Biochemist: The target is a DUF6228 family protein from Variovorax paradoxus: MGEFVVTSEREAKLRFHSRRYQRQGSLVSYDVTLEGHRFSATARVGNSELGTSPVVLFNQMVAEPSGWEGEKSWAALDGEMSMAATTDSLGHVNLEVNLDPRDGPPEWYVRLTMVLEVGSLEQLAAKAGAFFGQQEVRP

The starting binder is a nanobody, numbered sequentially along its chain: QVQLQESGGGLVQPGGSLRLSCAASGDTSGIFEVGWYRQSPGKQRELVATIINDILEIHVYSVKGRFTISRENAKNAWYLQMNSLKPEDTGVYYCHAEDEDDNESWGQGTQVTVSS

The two are predicted to dock like this:
Amino acid sequence: MGEFVVTSEREAKLRFHSRRYQRQGSLVSYDVTLEGHRFSATARVGNSELGTSPVVLFNQMVAEPSGWEGEKSWAALDGEMSMAATTDSLGHVNLEVNLDPRDGPPEWYVRLTMVLEVGSLEQLAAKAGAFFGQQEVRP
Amino acid sequence: QVQLQESGGGLVQPGGSLRLSCAASGDTSGIFEVGWYRQSPGKQRELVATIINDILEIHVYSVKGRFTISRENAKNAWYLQMNSLKPEDTGVYYCHAEDEDDNESWGQGTQVTVSS
């Protein structure tokens, strides 16, 4: 059961799960679910060899524990998911998560606002690294 | 039961902005969803944007990047900020609310007309 979960102080969860691999063991895609009280939205996110994974954003945030000016961001190569993070003076990180599914006719777009504590970022970056660094090994 | 009253509609040129307001009265303690629907002439009412638990925004794709839902903390009021308006946005805009007991309420609607 490999998943990576980011939990907001306000009940919402961001879950990365259902990794899919090529026969050669390269990660091809995964699912992202935004969920909370009486809502759930799921989109498939591609893992392009030319792009980056969400771990880049978490590592950038950990590198500046005192906060940063403006916005740090990450986006999937085709734009089906993106994240943007800002800080406040109270040690909070405001994480905006956007899902814009690309596996059909464009019908909906969702944005989830999450608040994280700066003190949790090292653990989140480690968990992100474990999830996105894992490679399926075939005999 | 919740009563909803919209305001802020009007006539605006393409590219302009409007801010719609939805004021709620009555028993508002259980509201978990507030959203905006619109009805264009000859078409069915369609979702425009909604917000669930004040943290999850859902938008139809046609308004992506142009419309934003917000709430004024000191009031039982929700807003739809509409920017970069297009003639296709013309219609009657309805506020909708749903509570934890699945009771729905609708406003009477406010006209938005985007015309040069």
């Amino acid at each position: 059961m490999g998943e990576f979960v980011v939990t907001s102080e306000r009940e919402a969860k961001l879950r990365f799960h259902s990794r899919r691999y090529q026969r050669q063991g390269s990660l091809v895609s995964y699912d992202v679910t935004l969920e909370g009280h009486r809502f759930s939205a799921t989109a498939r996110v591609g893992n392009s060899e030319l792009g980056t994974s969400p771990v880049v954003l978490f590592n950038q945030m950990v590198a500046e524990p005192s906060g940063w000016e403006g916005e740090k961001s990450w986006a999937a190569l085709d734009g089906e998911m993106s994240m943007a993070a800002t800080t406040d003076s109270l040690g909070h990180v405001n994480l905006e998560v956007n899902l814009d599914p690309r596996d059909g006719p464009p019908e909906w777009y969702v944005r989830l606002t999450m608040v994280l504590e700066v003190g949790s970022l090292e653990q989140l970056a480690a968990k992100a690294g474990a999830f996105f660094g894992q490679q399926e090994v075939r005999p | 039961q919740v009563q909803l009253q919209e305001s802020g509609g009007g006539l605006v040129q393409p590219g302009g902005s409007l801010r719609l307001s939805c004021a709620a009265s009555g028993d508002t303690s259980g509201i978990f969803e507030v959203g905006w629907y619109r009805q264009s002439p000859g078409k069915q009412r369609e979702l425009v944007a909604t917000i669930i638990n004040d943290i999850l925004e859902i938008h139809v794709y046609s308004v992506k990047g142009r419309f934003t839902i917000s709430r004024e903390n000191a009031k039982n009021a929700w807003y739809l900020q509409m920017n970069s308006l297009k003639p296709e946005d013309t219609g009657v805009y309805y506020c909708h609310a749903e509570d934890e007991d699945d009771n729905e309420s609708w406003g009477q609607g406010t006209q938005v007309t985007v015309s040069s």

Where do they meet?

Structural biologist: The binder's CDR2 and the framework after it lie along a target strand, pairing backbones with target E107, Y109, R111 and T113. CDR2 side chains cover the target's hydrophobic F39, V110 and L112, while CDR1 and CDR3 meet a target loop carrying H37 and R38. All structures and outcomes here are computed, and none is confirmed by measurement.

Biochemist: What happens with I to Y at position 52 and L to Y at position 56, both in CDR2?

Structural biologist: That mutant ranks lower than the start. Position 52 touches target F39 either way. Y56 keeps the leucine's contacts with target F39 and L112, spreads to A12, L34, E35 and G36, and hydrogen-bonds to the E35 backbone. However, binder I55 loses target F39 and its backbone bond to T113. Despite the new contacts, the bulkier rings may disturb the strand pairing.

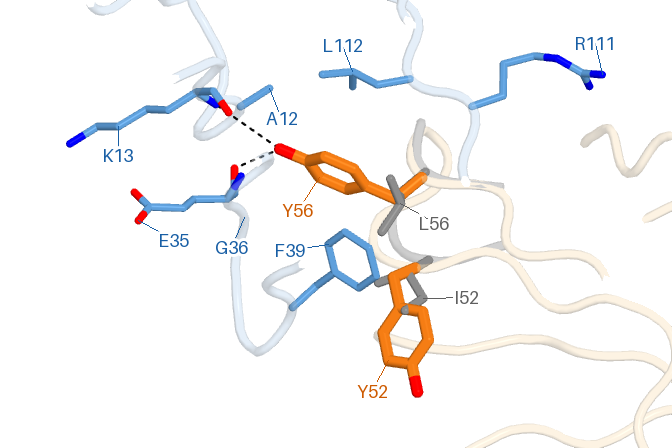
Binder changes I52Y and L56Y, with old side chains gray and new ones orange, near target residues in blue, including E35, F39 and L112. These views use one predicted model apiece and draw its polar contacts as dashes; some don't hold up in repeat predictions, and the text doesn't count them.

Biochemist: And I to W at position 55 in CDR2, with D to T at position 102 in CDR3?

Structural biologist: Predicted binding is greatly reduced. In the starting design, I55 rests against target R10, F39 and L112, and D102 forms a salt bridge with target R38. The mutant cannot be placed reliably, so crowding and lost charge pairing are only possible explanations.

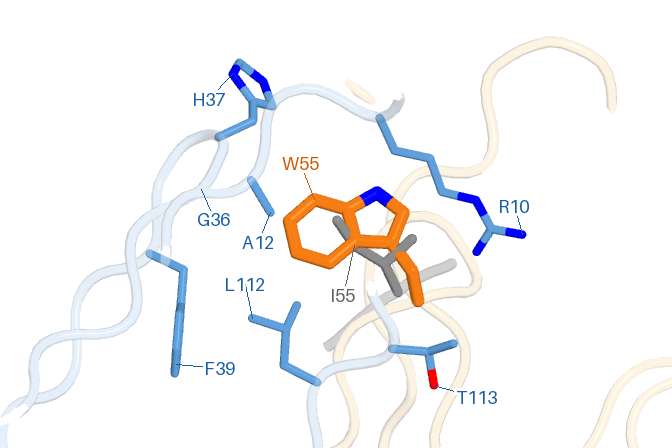
Binder change I55W near target R10, F39, L112 and T113.

Biochemist: How about F to Y at position 32 in CDR1, with L to I at position 56?

Structural biologist: The pair is predicted to be harmful. Either ring at 32 lies against target R38, but I56 keeps only target F39 and loses L112. Binder N53 also loses its hydrogen bond to target H37, and binder I55 leaves F39. Isoleucine branches nearer the backbone than leucine, which may fit this patch less well.

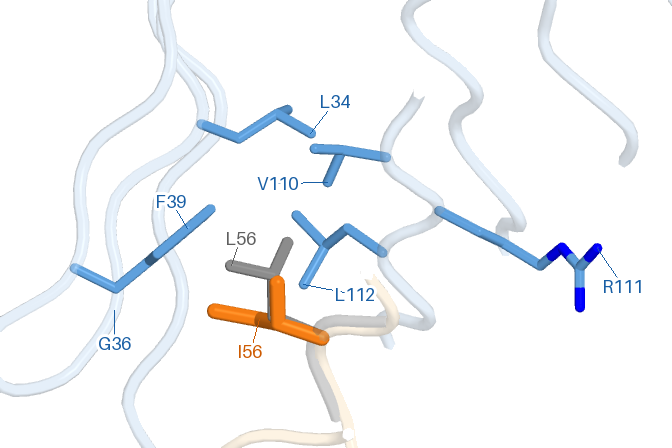
Binder change L56I near target F39, V110 and L112.

Biochemist: What about F to W at position 32, with I to L at position 58 in CDR2?

Structural biologist: This ranks higher than the start and becomes the current lead. W32 lies against target R38, as phenylalanine does, and L58 keeps target V110 while adding W108. A broader ring may suit arginine's flat, charged end, and leucine may reach further across the strand, but their contributions cannot be separated.

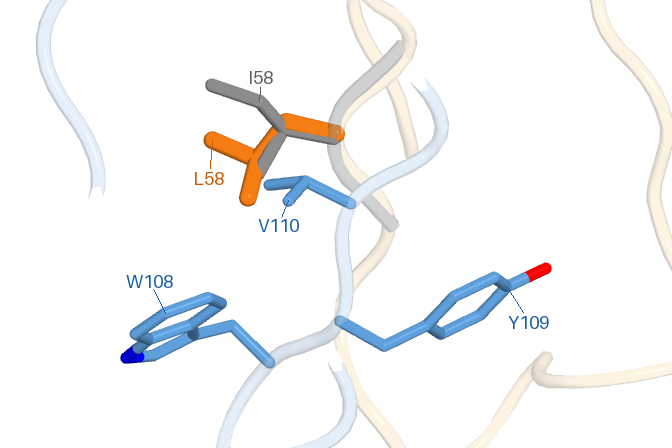
Binder change I58L beside target W108, Y109 and V110.

Biochemist: From that lead, what do E to Q at position 57 and D to W at position 102 do?

Structural biologist: They are expected to reduce affinity. Q57 retains the backbone bond to target R111 but gives up the glutamate's packing and salt bridge there. W102 leans on target R38, replacing another salt bridge. Either loss could matter.

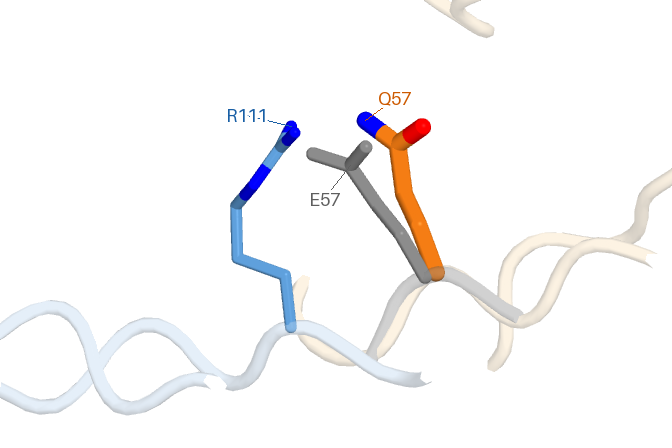
Binder change E57Q beside target R111.

Biochemist: Suppose CDR2 takes I to V at position 52 and N to I at position 53?

Structural biologist: That ranks far below the current lead, with no dependable bound structure. In the lead, I52 touches target F39 and N53 hydrogen-bonds to the target's H37 backbone. Valine has less reach, and isoleucine's side chain cannot hydrogen-bond, so both contacts may suffer.

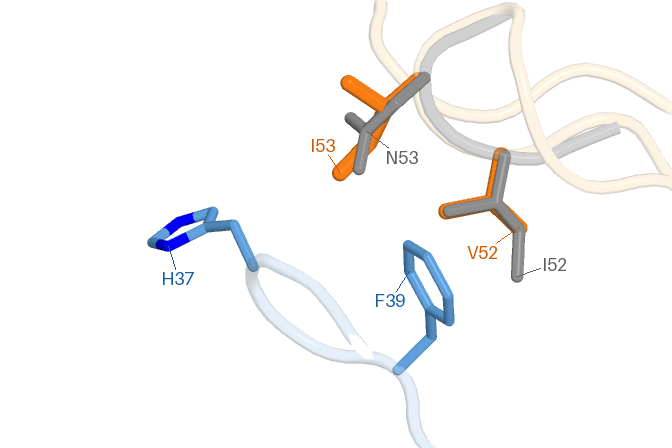
Binder changes I52V and N53I near target H37 and F39.

Biochemist: And N to T at position 53, with E to D at position 100 in CDR3?

Structural biologist: Predicted binding is reduced. T53 trades the bond to the target's H37 backbone for packing against H37 and a backbone hydrogen bond with target R10. The shorter acid at binder position 100 still bonds to H37 but loses its salt bridge with target R38. Binder E98 picks up that arginine, apparently without making up the difference.

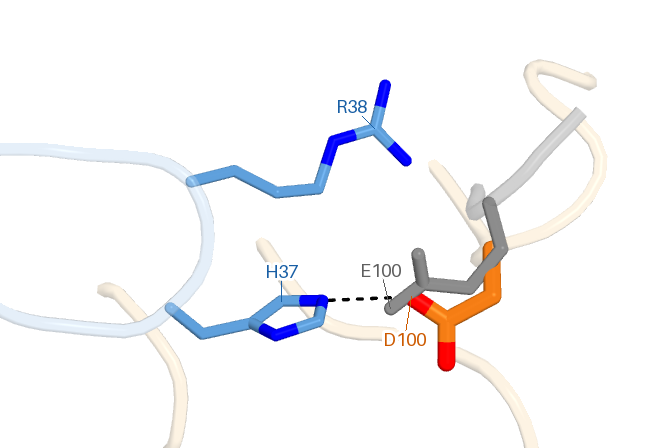
Binder change E100D beside target H37 and R38.

Biochemist: What comes of V to M at position 34, I to V at position 55 and E to L at position 57?

Structural biologist: Together they are predicted to be helpful, and all three join the current lead. Position 34, in CDR1, has no consistent target contact before or after. V55 loses target R10 but keeps F39, L112 and the T113 backbone bond. L57 keeps only the backbone bond to target R111. The contacts don't explain the gain, though that salt bridge appears dispensable here.

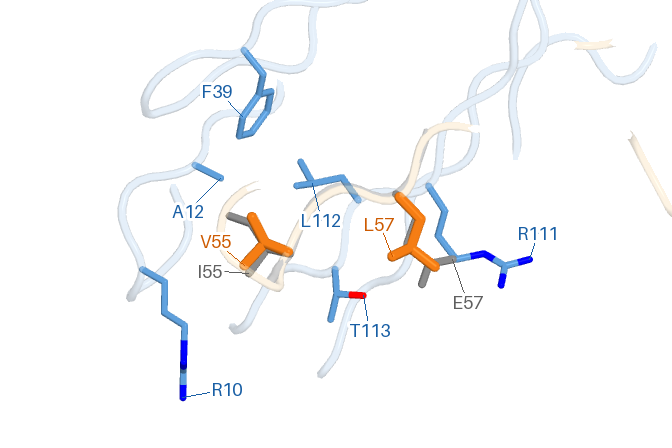
Binder changes I55V and E57L near target R10, F39, R111 and L112.

Biochemist: How does N to K at position 53 fare with V to I at position 55?

Structural biologist: It ranks lower. I55 regains target R10, but K53 only grazes target R10 and H37, losing the asparagine's hydrogen bond and packing at H37. A long, positive side chain may be poorly suited to a spot beside an arginine.

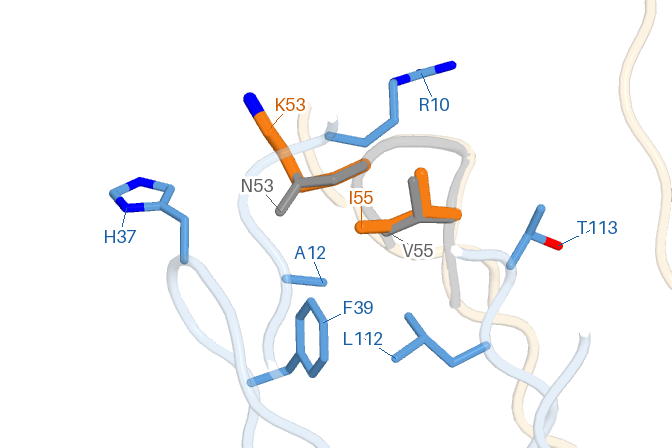
Binder changes N53K and V55I near target R10, H37 and F39.

Biochemist: Take D to S at position 54, L to E at position 57 and L to V at position 58. What then?

Structural biologist: Those are expected to reduce affinity sharply. Position 54 goes from no consistent contact to brushing target R10, V58 keeps target V110, and E57 restores packing and a salt bridge with target R111. Meanwhile, binder E100 loses its salt bridge to target R38. That may contribute, but the contacts hardly account for so large a drop.

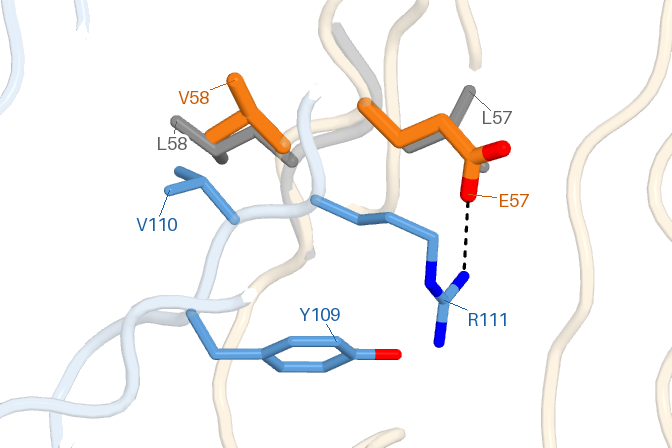
Binder changes L57E and L58V along target Y109, V110 and R111.

Biochemist: What about L to R at position 56 and D to N at position 102?

Structural biologist: They are predicted to be very harmful, and the mutant's placement is uncertain. The lead's L56 sits against target F39, V110 and L112, where burying a charge would probably be costly. Neutral asparagine also cannot reproduce D102's salt bridge with target R38.

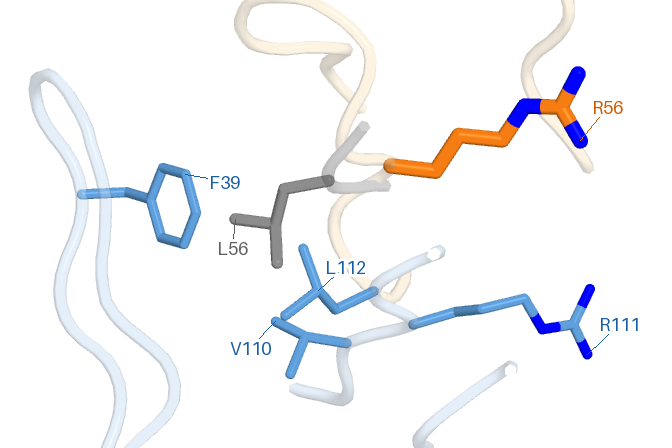
Binder change L56R, laid onto the earlier design's pose, near target F39, V110 and L112.

Biochemist: And N to S at position 53, with V to I at position 55?

Structural biologist: Predicted binding is improved, making this the current lead. S53 keeps the hydrogen bond to the target's H37 backbone without the asparagine's packing. I55 regains target R10, and binder I52 now touches target R38. The lysine mutant differs from this one only at 53, so serine is favored over lysine, plausibly because it preserves that bond. Whether serine alone beats asparagine is unresolved.

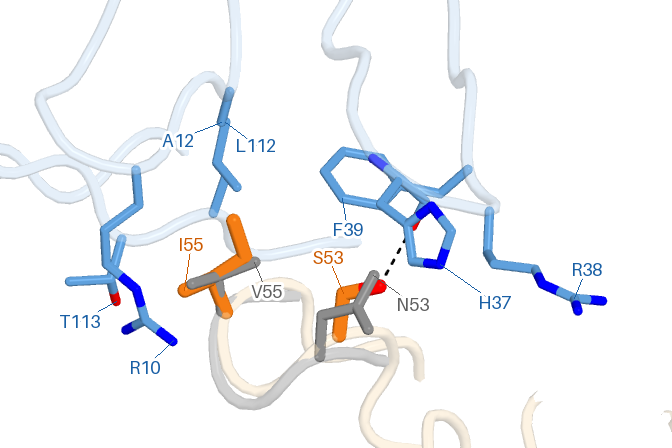
Binder changes N53S and V55I near target R10, H37, R38 and F39.

Biochemist: From there, what of I to W at position 55 and E to D at position 100?

Structural biologist: The mutant ranks far lower. W55 keeps target R10, L112 and the T113 backbone bond, but exchanges F39 for A12 and G36. Binder D100 retains its hydrogen bonds while losing packing against target H37 and the R38 salt bridge. Binder S53 loses its bond to H37, and binder I52 leaves R38, so the large ring may be displacing CDR2.

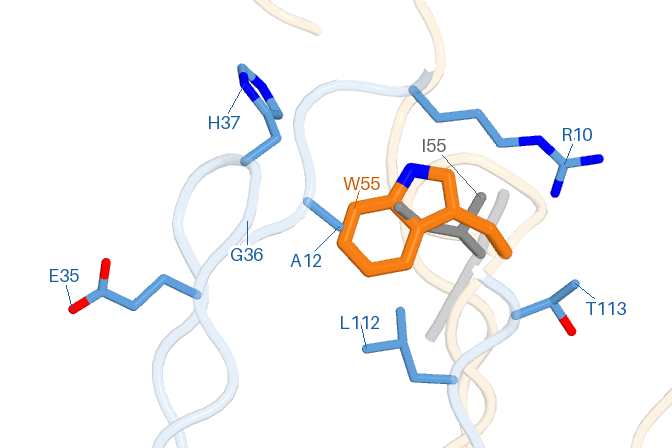
Binder change I55W near target R10, A12, G36 and L112.

Biochemist: What if E to D at position 100 comes with W to Y at position 32?

Structural biologist: Predicted binding is essentially unchanged, and the current lead stays. Y32 lies against target R38 as tryptophan does. Binder D100 loses packing against target H37 but keeps its hydrogen bonds and, this time, the R38 salt bridge. That points toward W55 as the previous mutant's main problem, although Y32 could be compensating here.

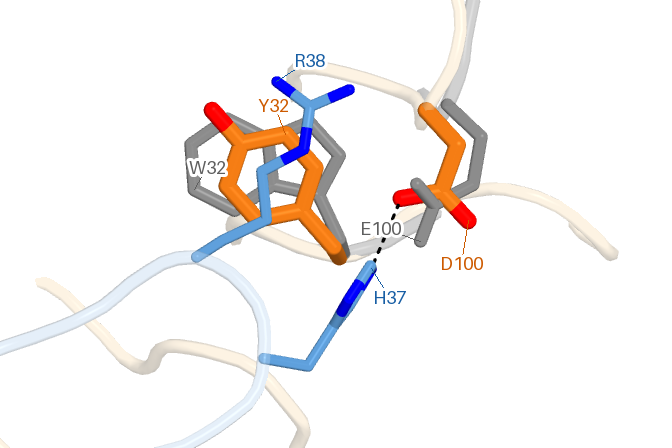
Binder changes W32Y and E100D beside target H37 and R38.

Biochemist: How about D to S at position 54 with L to E at position 57?

Structural biologist: Predicted binding is greatly reduced. Either residue at 54 only skims target R10, E57 adds packing and a salt bridge with target R111, and binder I52 loses target R38. Again the contacts explain little. Both mutants carrying this pair fall steeply, with or without valine at 58, but neither shows which change is responsible.

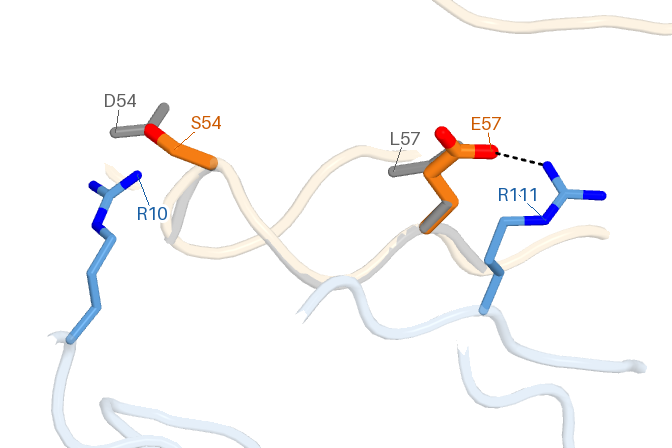
Binder changes D54S and L57E near target R10 and R111.

Biochemist: Which design comes out best overall?

Structural biologist: The current lead, which differs from the start by W32, M34, S53, L57 and L58. It ranks far higher than the start, and its interface is confidently predicted. Its sequence is: QVQLQESGGGLVQPGGSLRLSCAASGDTSGIWEMGWYRQSPGKQRELVATIISDILLLHVYSVKGRFTISRENAKNAWYLQMNSLKPEDTGVYYCHAEDEDDNESWGQGTQVTVSS

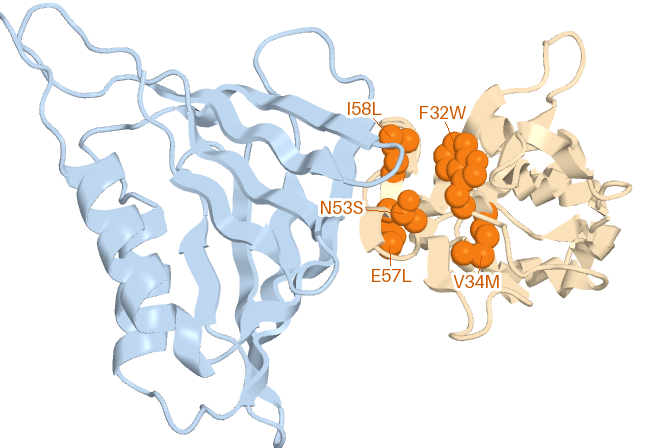
The final complex, with the target pale blue, the binder pale orange and side chains that differ from the start as orange spheres.

Biochemist: So what does this target want from a binder?

Structural biologist: The predictions favor a paired strand, with binder positions 55, 57, 59 and 61 bonding to the backbones of target T113, R111, Y109 and E107. They favor medium-sized aliphatic side chains over target F39, V110 and L112: isoleucine at 52 and 55, and leucine at 56 and 58. Binder K64 also pairs with target D100, though 59, 61 and 64 are never varied.

At the target's H37 and R38 loop, they favor a small hydrogen-bonding residue at binder position 53, an aromatic ring at 32, and acids at 100 and 102 that reach R38.

They disfavor mutants with tryptophan at 55; tyrosine, isoleucine or arginine at 56; lysine, isoleucine or threonine at 53; or no acid at 102, though each of these comes with another change. They also favor keeping D54 with L57 over S54 with E57, even though glutamate offers an extra salt bridge.